Interviewer: The target is the pEK499-p136 HEPN domain-containing protein from Mesorhizobium: MGDESAPEPNMRDLMAPVAYVLLHWGWLEEEVRARIKAIEPDRQLSEQSVWVHWREVEPGACQRIRTNIEMLVDVRNCLAHGLCGANADPRSGNEPHVVCHAGASQRHFNISELEQVADALHVARNAVRDGRI

The starting antibody Fv, with its heavy chain (HC) and light chain (LC) each numbered sequentially, is: VH: QITLKESGPTLVKPTQTLTLTCTFSGFSLSTRSLSVSWIRQPPGKALEWLASILFFDITANNPSLKSRLTVTKDTSKNQVVLTMTNMDPVDTATYYCARLGISRFTYSLKLIWGQGTLVTVSS VL: DIQMTQSPSSLSTSVGDRVTITCRASQDISKYLAWYQQKPGKAPKLLIYAANTLQSGVASRFSGSGSGTDFTFTISSLQPEDVATYFCQQYNYYSWTFGQGTKLEIK

Co-folded model of the target and the binder:
Amino acid sequence: MGDESAPEPNMRDLMAPVAYVLLHWGWLEEEVRARIKAIEPDRQLSEQSVWVHWREVEPGACQRIRTNIEMLVDVRNCLAHGLCGANADPRSGNEPHVVCHAGASQRHFNISELEQVADALHVARNAVRDGRI
Amino acid sequence: QITLKESGPTLVKPTQTLTLTCTFSGFSLSTRSLSVSWIRQPPGKALEWLASILFFDITANNPSLKSRLTVTKDTSKNQVVLTMTNMDPVDTATYYCARLGISRFTYSLKLIWGQGTLVTVSS
Amino acid sequence: DIQMTQSPSSLSTSVGDRVTITCRASQDISKYLAWYQQKPGKAPKLLIYAANTLQSGVASRFSGSGSGTDFTFTISSLQPEDVATYFCQQYNYYSWTFGQGTKLEIK
């Protein structure tokens, strides 16, 4: 059996997907920036988020993307602003996971969930790039 | 051991709506960590991706079929359902569901196929 | 949509021979390329993902290479059980597209 000797996931295997969620969010914002510039080349994008600018330039498309990814935004914000724990101890009996604050509550994400979030952000990035908004 | 099984009608008349169910065994969807894709293969032809339902029930549909497709997930029944409207003889194919995992870090693809179900569309 | 052009469409060769199949994407798909084996009446079997990574439980005679737009699949020494149709798939975009397949037969 091919994977029976595979090592247990470690802290590095857990933290890489966290970083990739954040990176895919950044890449999504870069695509939004590029789309704004394609529509209004002279627009100054300093001082506000690209999402505020996009809502002003192309409000329908912005709303459709934001509505579609609302739950992913919540996960990204949780990881970016509320990350408070990580457990990759194989002796714990739990899958490797991170813990983050969401207001007064806590959320847990395992490796598979973090990878699925990054994948869904990649889908959103491609929708913006390809004009399938 | 995770396994998937497609179920639904094997014969559908033109214009009817096809409903296929993908039922999972070997895990509980209470984890909600699994994404699912529907793929079809006409006899003797290439595979064609139809739709995927991702984390948080985010869906992606083949744009050439977009208005005809609906995918939903029922975690309480361990099921994913495909609905495809206005069936035509050209839609005759073997329909597969597949469990999907893509890592955007390592480029890895985790894919478990169901056995497939042949759906014939004819008068 | 990204077009996947696969070559050759069919191939007949001898047990023990080296088999090479190519796949070209119409635009850059990085390493998001998989290779499958399919036998009649069966679901496809994933052999290689990430262009060059062998799936667990797959024989070491199968290999893949490439990145970007040009990809190659190789069977180093053909075995009788390798008679099947082989095809590539891009998974960079969810509009997944598949090569038309290469039917491999033994002389």
């Amino acid at each position: 059996m091919g994977d029976e000797s595979a090592p247990e996931p470690n802290m590095r295997d857990l933290m890489a997907p966290v970083a990739y969620v954040l990176l895919h969010w950044g890449w999504l914002e870069e695509e939004v920036r590029a789309r704004i510039k394609a529509i209004e080349p002279d627009r100054q994008l300093s001082e506000q988020s690209v999402w505020v600018h996009w809502r002003e330039v192309e409000p329908g498309a912005c709303q459709r993307i934001r509505t579609n990814i609302e739950m992913l935004v919540d996960v990204r914000n949780c990881l970016a602003h509320g990350l408070c724990g990580a457990n990759a101890d194989p002796r714990s009996g739990n899958e490797p996971h991170v813990v983050c604050h969401a207001g007064a509550s806590q959320r847990h994400f395992n490796i598979s969930e973090l990878e699925q979030v990054a994948d869904a952000l990649h889908v959103a990035r491609n929708a913006v790039r390809d004009g399938r908004i | 051991q995770i396994t998937l099984k497609e179920s639904g009608p094997t014969l559908v008349k033109p214009t009817q709506t096809l409903t296929l169910t993908c039922t999972f065994s070997g895990f509980s969807l209470s984890t909600r960590s699994l994404s699912v894709s529907w793929i079809r293969q006409p006899p003797g032809k290439a595979l064609e991706w139809l739709a995927s339902i991702l984390f948080f029930d985010i869906t992606a549909n083949n744009p050439s079929l977009k208005s005809r497709l609906t995918v939903t997930k029922d975690t309480s029944k361990n099921q994913v359902v495909l609905t495809m409207t206005n069936m035509d003889p050209v839609d005759t194919a073997t329909y597969y569901c597949a469990r999907l995992g893509i890592s955007r870090f390592t480029y890895s693809l985790k894919l478990i196929w169901g056995q497939g179900t042949l759906v014939t569309v004819s008068s | 949509d990204i077009q996947m052009t696969q070559s050759p469409s069919s191939l007949s060769t001898s047990v023990g021979d080296r088999v090479t199949i190519t796949c070209r994407a119409s635009q850059d798909i990085s390493k998001y390329l998989a290779w499958y084996q399919q036998k009649p009446g069966k679901a496809p079997k994933l052999l290689i993902y990430a262009a060059n990574t062998l799936q667990s439980g797959v024989a070491s005679r199968f290999s893949g290479s490439g990145s970007g737009t040009d990809f190659t699949f190789t069977i180093s020494s053909l075995q009788p059980e390798d008679v099947a149709t082989y095809f590539c798939q891009q998974y960079n975009y969810y509009s997944w597209t598949f090569g038309q397949g290469t039917k491999l037969e033994i002389k």

Designer: All structures and outcomes here are computed predictions, plausible but unconfirmed by measurement.

Interviewer: The first mutant combines HC L34S and HC R104H. What do the original residues do?

Designer: HC Leu34, in CDR-H1, grazes target Gln116. HC Arg104, in CDR-H3, lies against target His24, Asp119 and His122, with a salt bridge to Asp119 and a hydrogen bond to His122. The mutant scores far below the starting design, which remains the running best. It cannot be placed reliably on the target. Histidine, shorter and mostly neutral, probably cannot keep the salt bridge, though either mutation could contribute.

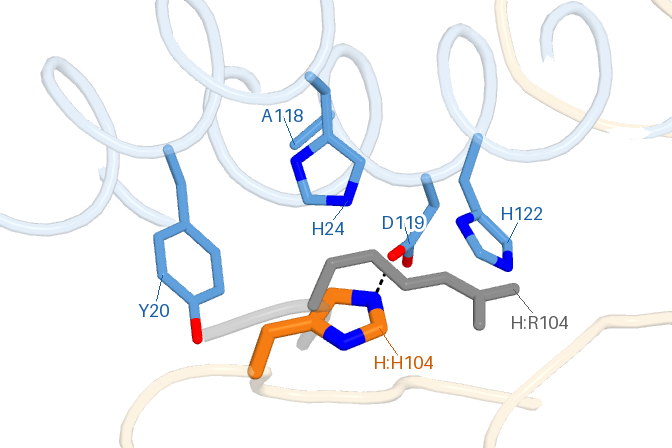
HC R104H, with the old side chain gray, the new one orange, and target Tyr20, His24, Ala118, Asp119 and His122 blue. Only one of the repeated predictions is pictured each time, with dashes for its possible hydrogen bonds; only those that persist from model to model count as bonds in the text.

Interviewer: What about HC F55I, HC A60V and HC L100V together?

Designer: In CDR-H2, HC Phe55 rests against target Glu113, Gln116 and Val117. Neither HC Ala60 in that loop nor HC Leu100 in CDR-H3 has a lasting contact. This mutant scores above the running best, so all three mutations carry forward.

The antibody shifts. HC Ile55 keeps the same neighbors and adds a backbone hydrogen bond to target Gln116, HC Val60 reaches target Val123, and HC Val100 stays out of contact. HC Ile58 gains target Ala120, while HC Arg104 stops lying against the two histidines. Compact, branched side chains may fit this helix better, but no single mutation can take the credit.

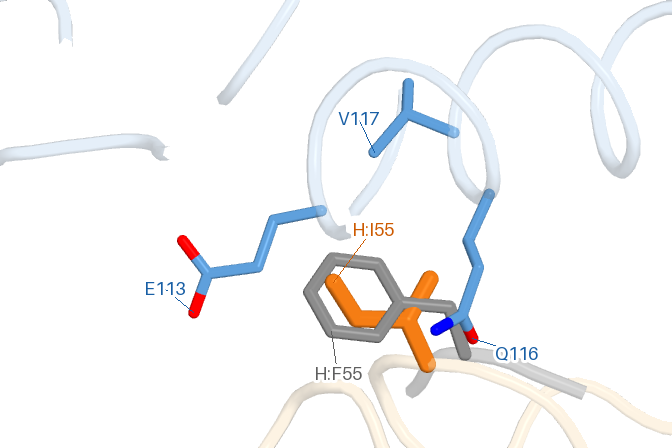
HC F55I beside target Glu113, Gln116 and Val117.

Interviewer: How do HC F56Y, HC R104K and LC Y93F fare?

Designer: HC Phe56, in CDR-H2, covers a hydrophobic patch of target Met71, Leu72 and Val75. HC Arg104 now contacts target Glu115 and still pairs with Asp119. LC Tyr93, in CDR-L3, skims target His122. The combination scores below the running best.

In a shifted pose, HC Lys104 preserves the arginine's contacts and LC Phe93 settles against target His122. HC Tyr56 keeps target Val75 but trades Met71 and Leu72 for Phe109. Its hydroxyl may suit the oily patch poorly, although that effect is not isolated.

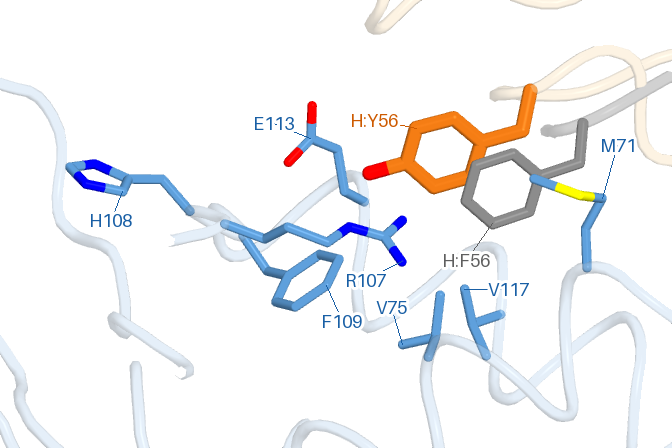
HC F56Y with target residues including Met71, Val75 and Phe109.

Interviewer: And HC L34F alone?

Designer: HC Leu34 has just its glancing contact with target Gln116. The mutant scores about level with the running best and is not kept. The ring only brushes target Ser112 and Gln116, so the extra bulk seems to find little to grip.

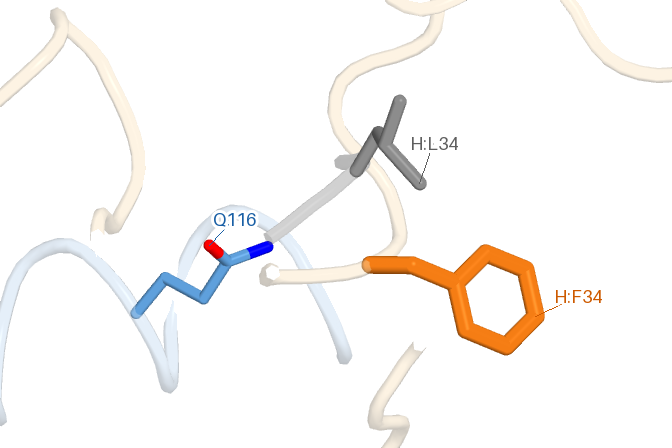
HC L34F next to target Gln116.

Interviewer: What happens with HC L54K and HC I55T?

Designer: In CDR-H2, HC Leu54 sits on target Ala120, and HC Ile55 spans target Glu113, Gln116 and Val117. The pair scores below the running best. The pose moves, and HC Lys54 meets target Val123 and forms a salt bridge with Asp119, while HC Thr55 retains only target Gln116. The new charge pair apparently does not make up for the lost hydrophobic fit.

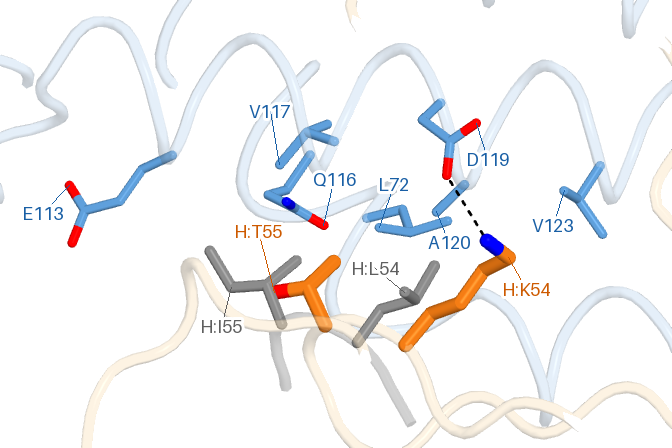
HC L54K and HC I55T among target residues including Gln116, Val117, Asp119, Ala120 and Val123.

Interviewer: Suppose the only mutation is HC I55R.

Designer: That replaces the same isoleucine, with its packing and its backbone hydrogen bond to target Gln116. The result scores far below the running best, and no dependable pose emerges. Although target Glu113 offers an opposite charge, a long, charged side chain probably fits badly beside Val117.

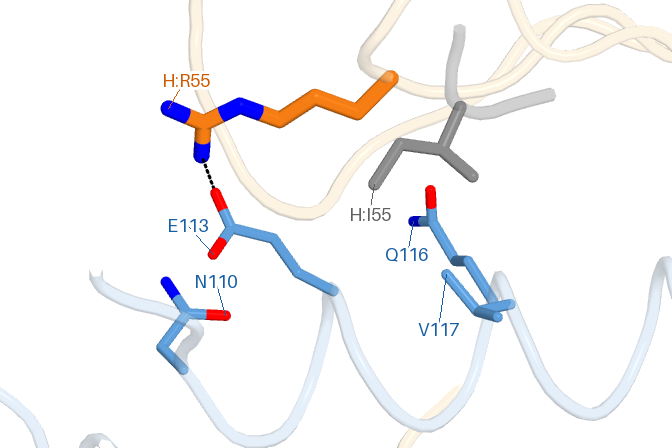
HC I55R with target Asn110, Glu113, Gln116 and Val117.

Interviewer: What does LC Y49K do?

Designer: LC Tyr49 is a framework residue without a persistent target contact. The mutant scores much the same as the running best, which stays in place. The lysine makes no lasting contact either, which likely explains the indifference.

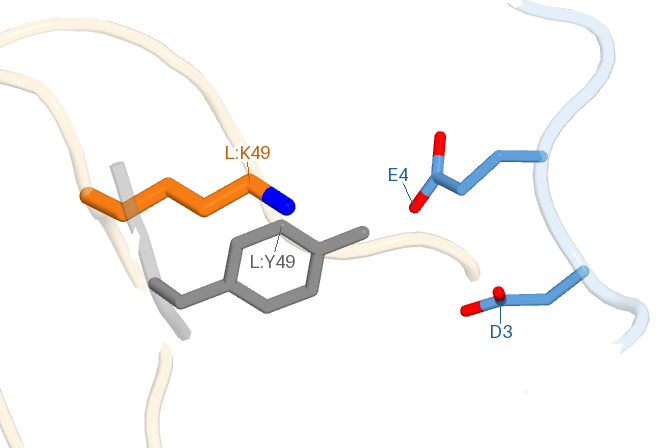
LC Y49K shown with target Asp3 and Glu4.

Interviewer: And HC T106V?

Designer: HC Thr106, in CDR-H3, has no regular partner on the target. This one scores on a par with the running best and is left behind. The valine reaches target Pro7, while LC Tyr94 loses target Val123, perhaps an even trade.

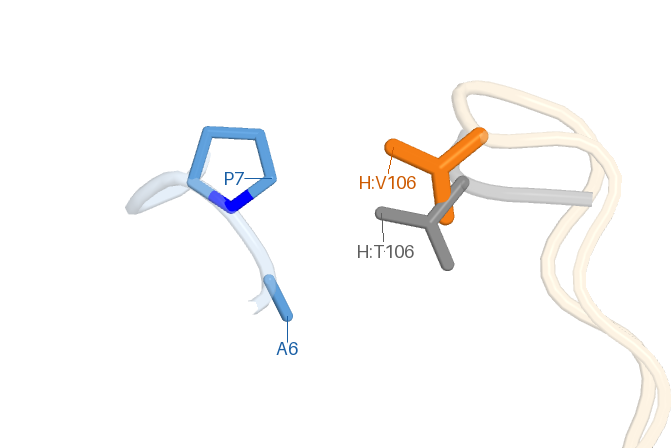
HC T106V near target Ala6 and Pro7.

Interviewer: How about its neighbor, with HC F105R?

Designer: HC Phe105 leans on target Pro9 and has a backbone hydrogen bond to Glu115. With arginine, the design scores above the running best and replaces it. HC Arg105 keeps target Pro9, adds Asp13 and hydrogen-bonds to the backbone of Pro7. A flexible, positive hydrogen-bond donor plausibly suits this acidic stretch better than a nonpolar ring.

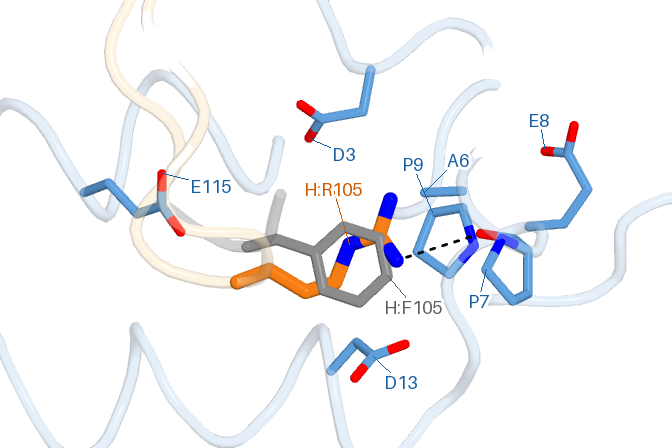
HC F105R with target residues including Pro7, Pro9, Asp13 and Glu115.

Interviewer: What comes of pairing HC F56L with LC Y93N?

Designer: HC Phe56 still covers target Met71, Leu72 and Val75, and LC Tyr93 now lies against target Asp119 and His122. The mutant scores below the running best. HC Leu56 merely grazes target Phe109, and LC Asn93 holds no steady contact. Both smaller side chains seem unable to fill the space the rings occupy, and either loss could matter.

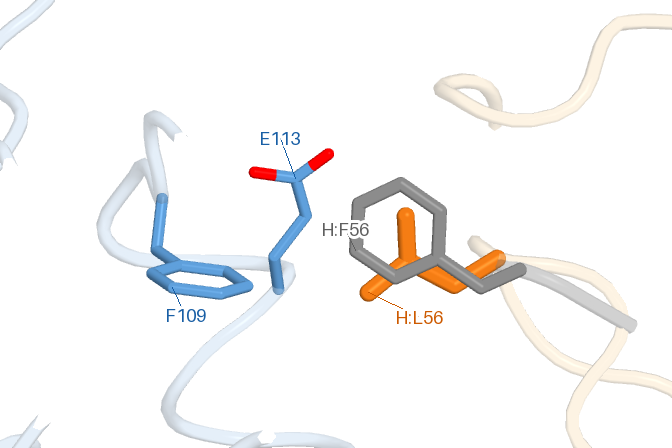
HC F56L with target Phe109 and Glu113, the old binder overlaid on the new pose.

Interviewer: What about HC R104T by itself?

Designer: HC Arg104 has its salt bridge to target Asp119, plus packing and a backbone hydrogen bond with Glu115. Threonine here scores far below the running best. It hydrogen-bonds to target Glu115, but the salt bridge is gone. This lone mutation suggests that the position needs reach and positive charge.

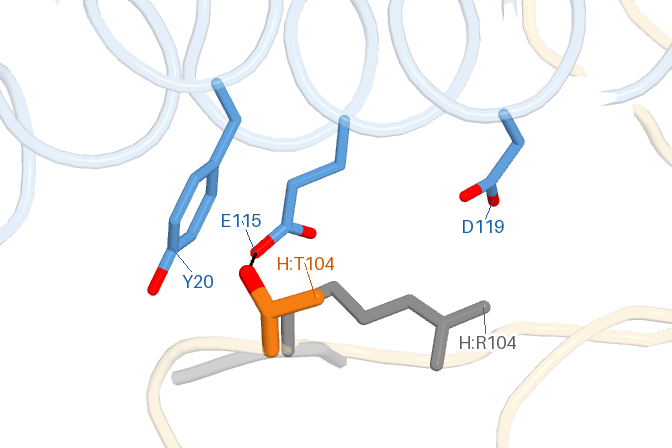
HC R104T with target Tyr20, Glu115 and Asp119.

Interviewer: And HC V60L with HC R104Y?

Designer: HC Val60 touches target Val123, and HC Arg104 engages target Glu115 and Asp119 as before. Together the mutations score below the running best. As the pose shifts, HC Leu60 contacts target Ala120 and Val123, and HC Tyr104 lies against both acidic residues, hydrogen-bonding to Asp119. A neutral hydrogen bond may only partly replace the salt bridge, though the larger leucine could also cost something.

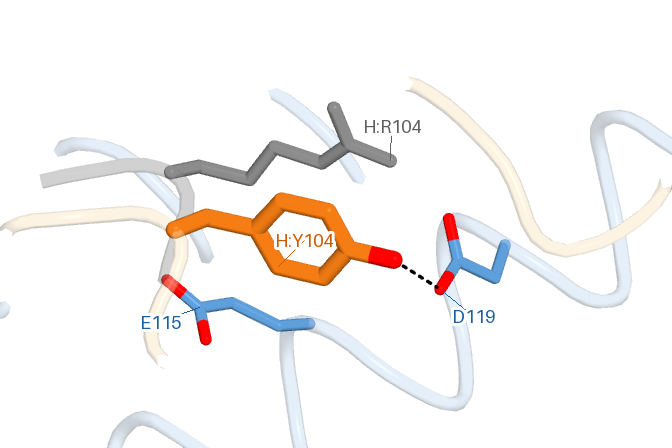
HC R104Y beside target Glu115 and Asp119.

Interviewer: How does a mutant with HC I55R, HC S103K and LC W96I compare?

Designer: HC Ile55 sits against target Glu113, Gln116 and Val117. HC Ser103, in CDR-H3, lightly brushes target Asp3 and Glu115, and LC Trp96, in CDR-L3, has no stable contact. The trio scores far below the running best. HC Arg55 retains only the backbone hydrogen bond to target Gln116, HC Lys103 skims target Glu115, and LC Ile96 stays out of contact. Given how HC I55R fares alone, its lost packing could be explanation enough.

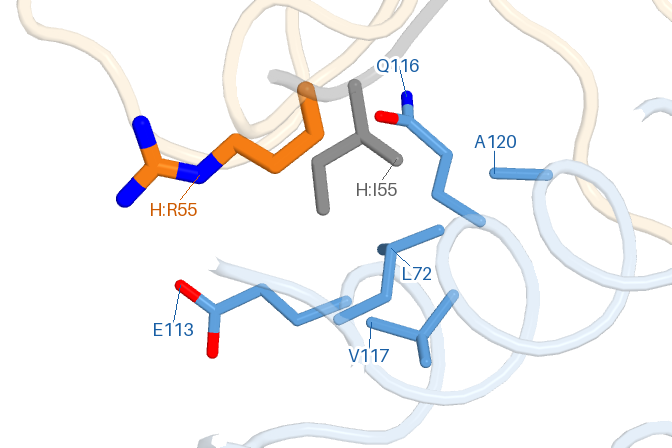
HC I55R with target Leu72, Glu113, Gln116, Val117 and Ala120.

Interviewer: What about HC L111I with LC S95P?

Designer: Neither HC Leu111 in CDR-H3 nor LC Ser95 in CDR-L3 contacts the target consistently. This mutant scores far above the running best, and both mutations are kept. HC Ile111 still has no steady partner, and LC Pro95 just reaches target Arg132, so their own contacts do not explain the gain. The pose shifts, bringing HC Arg32 against target Glu113 and HC Leu34 against target Gln116. Proline may stiffen its loop in a useful shape, but the two mutations' effects cannot be separated.

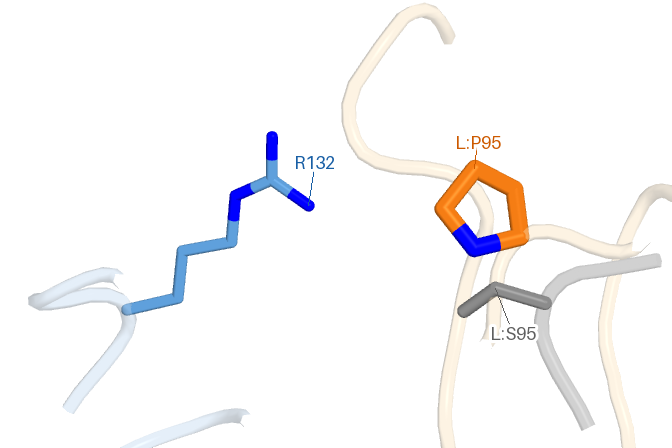
LC S95P with target Arg132, the old binder overlaid on the new pose.

Interviewer: Which design is best overall?

Designer: The one carrying HC F55I, A60V, L100V, F105R and L111I, plus LC S95P. It scores far above the start, and its interface is predicted with confidence. Its sequence is: VH: QITLKESGPTLVKPTQTLTLTCTFSGFSLSTRSLSVSWIRQPPGKALEWLASILIFDITVNNPSLKSRLTVTKDTSKNQVVLTMTNMDPVDTATYYCARVGISRRTYSLKIIWGQGTLVTVSS VL: DIQMTQSPSSLSTSVGDRVTITCRASQDISKYLAWYQQKPGKAPKLLIYAANTLQSGVASRFSGSGSGTDFTFTISSLQPEDVATYFCQQYNYYPWTFGQGTKLEIK

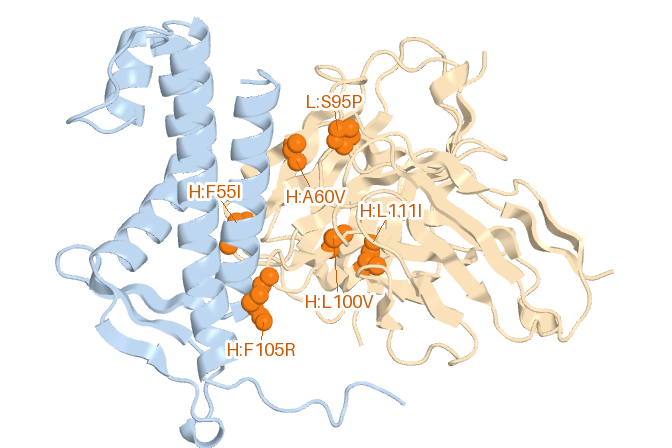
The final complex, with the target pale blue, the binder pale orange, and side chains that differ from the start as orange spheres.

Interviewer: So what does this target want from a binder?

Designer: The predictions favor a hydrophobic CDR-H2: HC Phe56 on target Met71, Leu72 and Val75, HC Ile58 on Leu72, and aliphatic HC Leu54, Ile55 and Val60 along the target helix from Glu113 to Val123.

They also favor long, positive side chains facing that helix's acidic residues. In the final model, HC Arg104 pairs with target Asp119, HC Arg32 with target Glu113, and HC Arg105 with target Glu115 while resting on Ala16 and Tyr20. LC Tyr93 adds aromatic contact with target Asn126 and Arg129, as LC Tyr94 does with Val123. LC Pro95 and HC Ile111 are favored as a pair despite making little contact.

The predictions argue most clearly against arginine at HC 55 and threonine at HC 104. More tentatively, since those mutations come in combinations, they disfavor the other replacements tried for HC Arg104, polar residues at HC 54 and 55, and a smaller or hydroxyl-bearing side chain at HC 56.